# Side-chain changes in a minibinder against a DUF3231 family protein

The surface covered by the binder had two parts: a loop bearing exposed aromatic side chains and a glutamate, and a neighbouring helical face where arginine and lysine lay among nonpolar residues. The target was a DUF3231 family protein from Bacillales, and the binder was a 94-residue helical miniprotein. All structures were predicted, and all changes in binding were computed from them rather than measured.

Target sequence: METEHNIRLTSSELASLWAGYMNNSMSYCVLKYFKEKTQDTEIKPILEFAIEITEIMIKDIKVIYEKENHAIPVGFSEKEDLNLNAPALYSDTFHLNFVHNMARHGMTSYGASFSGCARNDVLELFSKAIDLTRQLYNKSLNVLLEKGLYSRSASIPIPDKVEFIEKQGYLTGWFGERRPMNALEIMHLYNNMQRNAIGKALLLGFGQTAGLQEVRNYMVRGANIASKVVEFMAQILNQENLSQTSTLDSDVLKSTTPPFSDKLMMFQVTMLSGMSLGYYGVALGTVSRRDLGAKFMRITLEAVQYAEDGANILIEHGWMEKSPSSIDNIEIAKLNRKQ

Starting binder sequence: HFNFEGFDFNDNPQNLLTNGMLFADMVQDYMNERERNGKPADDAELVAQVERGFKRFDRALSRLEAAGVDSASVKEAIALRALLRKALDRLKAS

Predicted structure:
């Protein structure tokens, strides 16, 4: 008991708390705008629950920060980063797909945060985050299913025998010399296609509304990258006679009035890019067909460059808030030299 | 939009295989686009670029073979070279 009260936060715990604060303060703004513009009486309560989760997370992280005398991050705020009076930029259907996708990725992210922590108050915080995010996933899924909006990956035959792979030809897939995809491969193609379809639509709306031309250009470029990923995955699935996800392009409305600051839009895209790189990495380690692995590698390389260019934009404008960092001992020595 | 000559084909077996696979994926995209949309205006130059890129890959792999390097990466690159050669032949024949 006494050792728990005296244990300092580790670097992993600081990282998870800081990322949680930054992401939840941003998501609060996005979800509040989405809720304000949502008319559907089944979707609006989902957005209300999602907003409540962000409020709980911000509050609970602040409690830990106060215990540690940690500076409260600036992050994002309604006053600085949100214009609730902006016209609707996305359909109600898009809002539902966005929050369902947020819950899916939140479960992965909070699971990783939880498993990197040891201090009881931090463990309890991320345990609650996992549980609330799972509830958000279930609630949003149920509404998608009731509305017939949930996109299902392809059905494939159920194996009636156990078989073992005996030939290395199973691993190749180049230039038309390929086997049918297995379920793990279909899962990664479909999930990455679906996430990029959502990301494309989000970035089209950001590209219409961002204030700075540099940011608009960056958003349009990102929408084009996401569009290429969707097209590549759709082509591969079509070659296998497998179902695809629907596009969300028609769910972007015509407004040019920014609902969010350029700072918030850039941070959102940075977080989406980081998530995508993580999912591409898992796909690279899981797919057996070499052509699929190479495709994910090339997609990853373009995504890395896009993310680097985004970071440079954030730095250029003073929008990159510094995360908790290790000590620069050489710089401390330089400062002390004058004493 | 396609840059078939921008790949680093050096004598490190894992690097050669990785870049060979990236090159193959780009060739496959070009062939798929060609099938779907017909030949682009610069098709002859693109085929020539694919051939030059393939020759660079083949030379690097040949050096590893001549040096007696026997790794999993080299074995997989040999299989990839055979498939790339067939793909290049198809591009040149059409």

In the starting complex, binder helix 1 lay against both the target loop (W174, F175) and the helical face (A294, K295, M297, R298, L301). Binder helix 3 also met the loop and reached target E177 and R290. Each variant was made from, and compared with, the best design at that point, called the parent.

1. The predicted affinity of the L83P, A87E variant was about the same as the parent's. In binder helix 3, L83 had rested on target W174 and F175, which proline only grazed, while E87 stayed against F175 as alanine had. Binder M31 left F175 and binder K86 lost its salt bridge to target E177, but binder Q28 gained a hydrogen bond to target R178, perhaps in compensation. Neither change was kept.

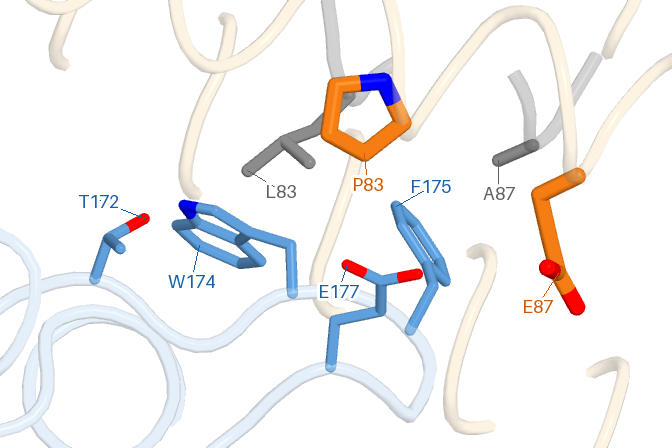
L83P and A87E near target W174, F175 and E177, with old side chains in gray, new ones in orange and target residues in blue. Only one of the repeated predictions is pictured each time, with dashes for its possible hydrogen bonds; the description keeps to bonds found in a majority of the models.

2. L83H was of interest because it improved modelled binding. Histidine preserved the contacts with target W174 and F175 and also reached E177, while binder M21 gained contact with target M297. A flat, polar ring may suit this border between aromatic and acidic residues better than leucine does. This variant became the parent.

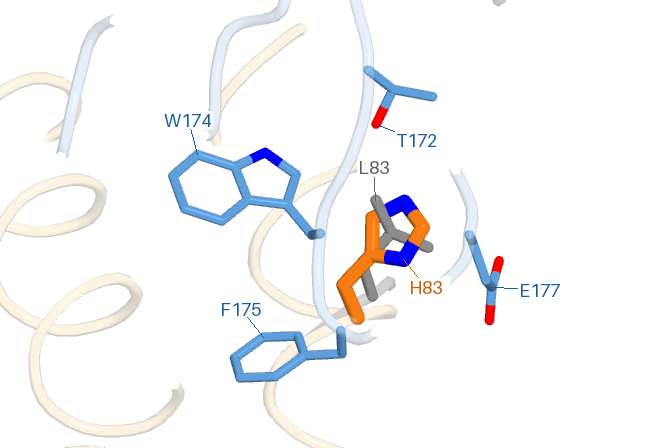
L83H with target T172, W174, F175 and E177.

3. With M26K and R36D, the binder was expected to bind less tightly. Position 26 in helix 1 lay against target R298 before and after, so lysine placed one positive charge beside another. Position 36 only brushed target Q235 in either form, and binder M21 lost its contact with target M297. Repulsion at R298 was a plausible cause, although the changes were not separated. Both were discarded.

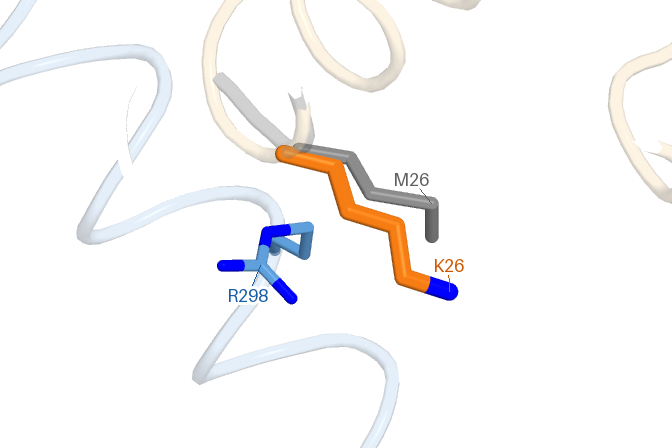
M26K beside target R298.

4. The L22A, D25E, M26I variant was computed to be strongly detrimental. In the parent's helix 1, L22 covered target M297, R298 and L301, D25 formed salt bridges with K295 and R298, and M26 leaned on R298. The variant could not be placed reliably on the target, so its contacts were unknown. Alanine would remove nonpolar surface and glutamate would shift the charge outward, but no single change could be blamed. The parent was retained.

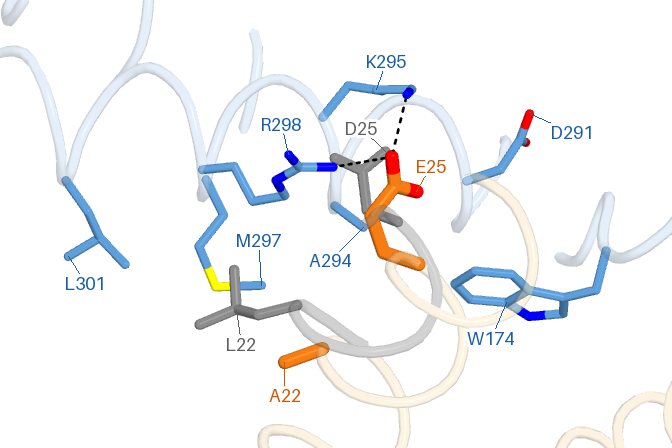
D25E and L22A facing target A294, K295, M297, R298 and L301.

5. The D25N variant appeared, in the prediction, to have lower affinity than the parent. Asparagine still fitted against target A294, K295 and R298, but hydrogen bonds replaced the salt bridges to K295 and R298. Because the two side chains are nearly the same size, this single change suggested that the negative charge itself mattered at this basic patch. D25 was kept.

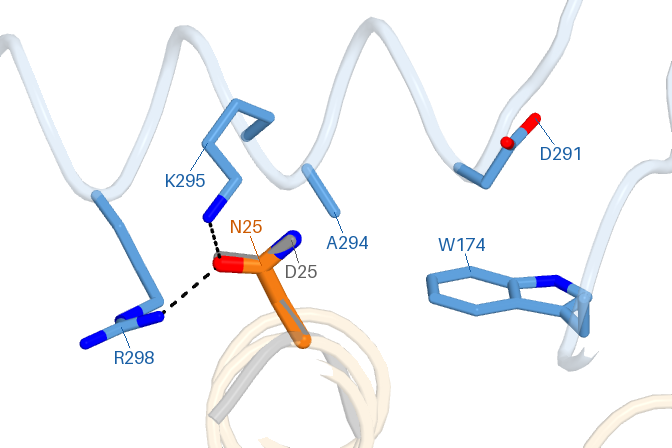
D25N with target D291, A294, K295 and R298.

6. The combination of L22M, D25V and L80F merited attention because it severely impaired predicted binding. No dependable binding arrangement emerged. Valine could not make the salt bridges of binder D25, methionine altered the shape presented to target M297 and L301, and phenylalanine added bulk where L80, in helix 3, had met target W174. Any of these might have contributed, and none was carried forward.

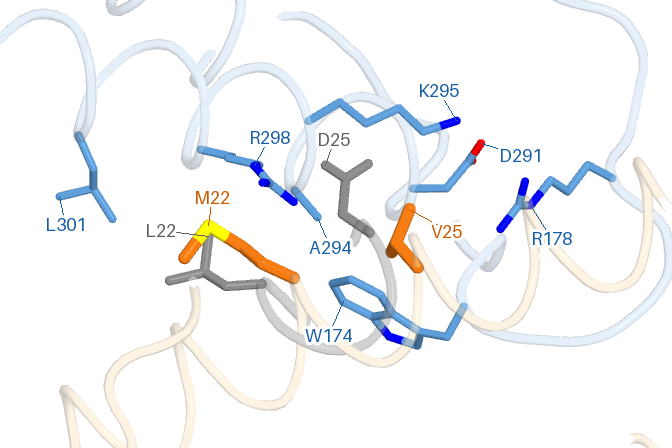
D25V and L22M near target A294, K295, R298 and L301.

7. With N32D, the binder was expected to bind about as tightly as before. This helix 1 residue gave up a hydrogen bond to target Q239 and settled against Q235. Both partners are neutral glutamines, which may explain why the added charge made little difference. The parent was unchanged.

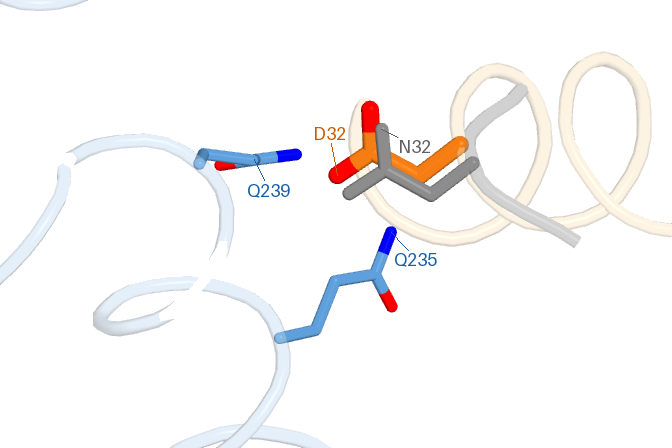
N32D beside target Q235 and Q239.

8. The L84F change was computed to be of little consequence. Leucine and phenylalanine at this helix 3 position both lay against target F175, but in the variant binder H83 no longer did. The larger ring may simply have taken over packing from its neighbour. The variant did not replace the parent.

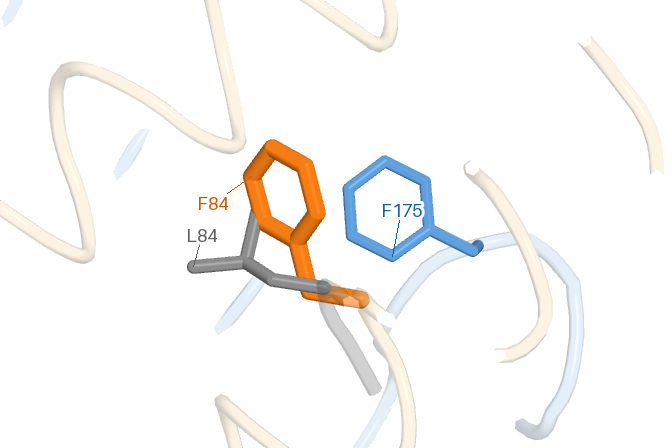
L84F beside target F175.

9. The predicted affinity of the L22K, D25H, E76K variant was far below the parent's. Its position on the target was uncertain, leaving only the old contacts as a guide. K22 put a charge where leucine had covered target M297, R298 and L301, and H25 removed the acid paired with K295 and R298. In helix 3, K76 reversed the charge that had paired with target R290. All three seemed ill suited to a basic surface, and all were dropped.

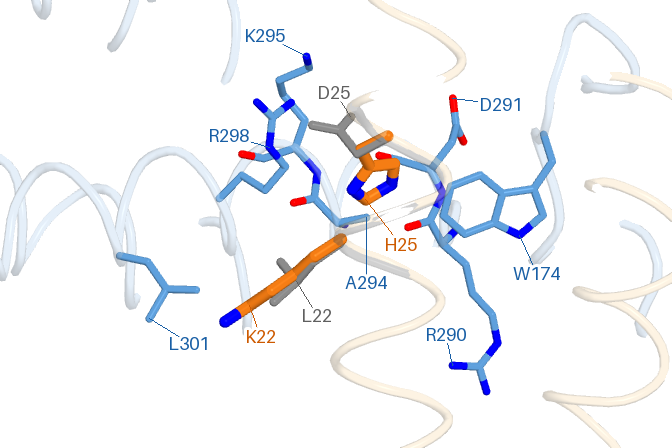
D25H and L22K, overlaid on the parent's pose, near target A294, K295, R298 and L301.

10. L22F with L80V was notable for greatly weakening modelled binding. The parent's leucines had met the target's helical face and W174, respectively, whereas the variant gave no trustworthy complex. Both replacements were nonpolar, implying that size and shape mattered at one or both sites. The leucines were retained.

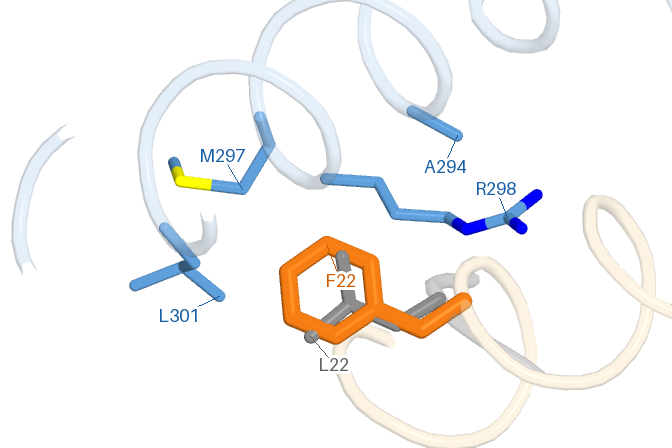
L22F with target A294, M297, R298 and L301.

11. With N32D, A79E and L84F, the binder was expected to bind more tightly. In helix 3, A79 had made no stable target contact, but E79 formed a salt bridge with target R290, already the partner of binder E76. As before, D32 lay against target Q235, and F84 met target F175 while binder H83 left it. Since those two changes had each been neutral alone, the new salt bridge was the likeliest explanation, although A79E was not tested by itself. All three changes were carried forward.

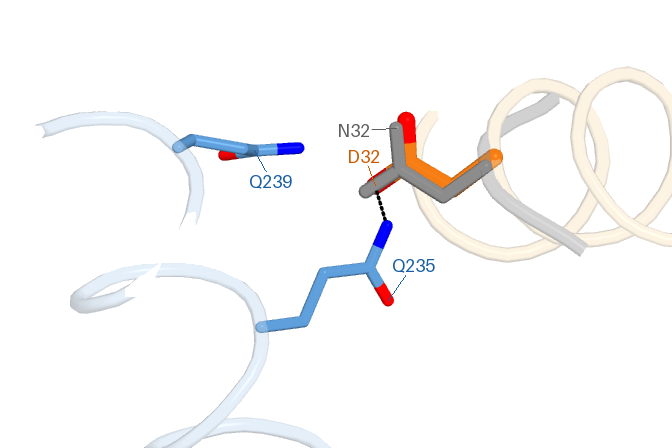
N32D with target Q235 and Q239.

12. The D25E, L80W pair was computed to be highly unfavorable. No reliable placement was obtained. Glutamate kept the charge of binder D25 but lengthened its reach toward target K295 and R298, while tryptophan put a much larger group where L80 had met target W174. Crowding at either site was possible, and the parent stood.

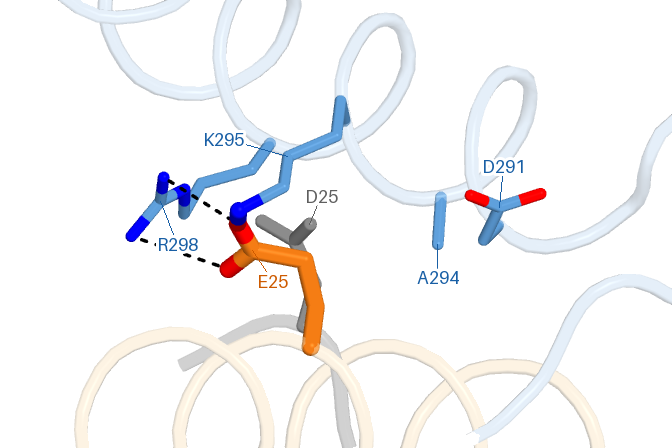
D25E near target D291, A294, K295 and R298.

13. With L80H and R90D, the binder was predicted to hold the target far less well. In helix 3, H80 still touched target W174 and also reached T172, but D90 lost the hydrogen bond that arginine had donated to the target's F175 backbone. Binder L17 and F57 gained contact with W174, while binder M21 left target A294 and M297 and binder L22 left L301. This pattern suggested a shift toward the loop at the expense of the helical face, which either change could have caused. Neither was kept.

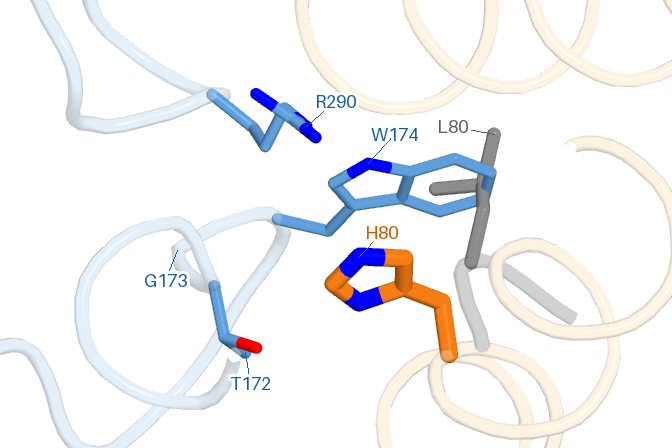
L80H with target T172, G173, W174 and R290.

14. The A41E, K86R variant had higher predicted affinity than the parent. Position 41, in a binder loop, made no lasting target contact in either form, and R86 in helix 3 kept the salt bridge that lysine had made with target E177. Arginine's guanidinium group may pair better with a carboxylate, but the contacts did not establish the cause. This variant became the parent.

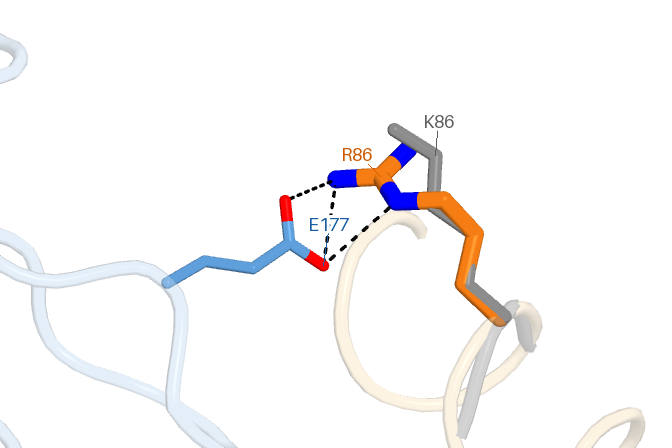
K86R beside target E177.

15. The T18I, G20A, Q49R variant deserved a look because it improved computed binding. T18 had only skimmed target M297, and none of the new side chains, in binder helices 1 and 2, engaged the target consistently. Binder M21 also lost contact with target R290, so the contacts did not explain the gain. Alanine favors helices more than glycine does, making an indirect effect on the fold conceivable. All three changes were kept.

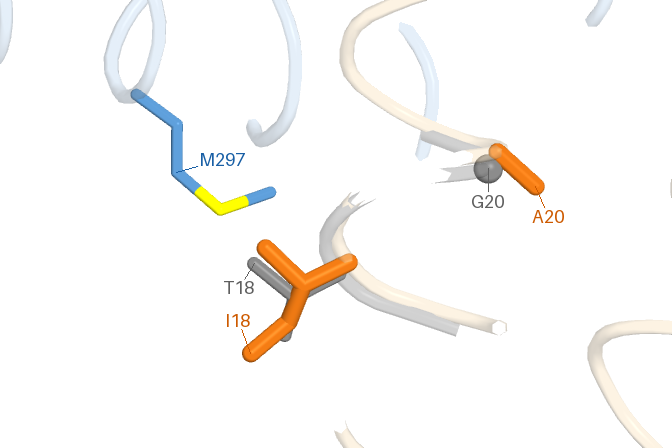
T18I and G20A near target M297.

Variant 15 was the best design overall. It carried T18I, G20A, N32D, A41E, Q49R, A79E, L83H, L84F and K86R, had a confidently modelled interface, and was predicted to bind far better than the starting design.

Final binder sequence: HFNFEGFDFNDNPQNLLINAMLFADMVQDYMDERERNGKPEDDAELVARVERGFKRFDRALSRLEAAGVDSASVKEAIELRAHFRRALDRLKAS

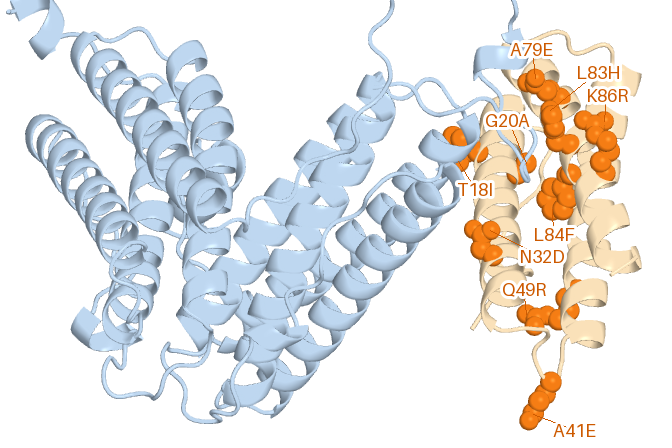
The final complex, with the target in pale blue, the binder in pale orange and side chains that differ from the start as orange spheres.

The predictions favored a binder that offered acids to the target's basic face: D25 and D29 for target K295 and R298, and E76 and E79 for target R290. At the loop, they favored binder H83 and R86 beside target E177, with Q28 and R90 hydrogen-bonded to the F175 backbone. The target's W174 and F175 rings were enclosed by nonpolar binder residues, including M21, A24, V27, M31, L80, A87 and either leucine or phenylalanine at position 84, while binder L22 covered target M297 and L301.

Every variant that altered binder L22, D25 or L80 fared worse, although only D25 was changed alone. The predictions therefore favored keeping a short acid at position 25 and leucines at 22 and 80. More tentatively, they argued against adding positive charge opposite target R290 or R298, or replacing the hydrogen-bond donor at binder position 90 with an acid.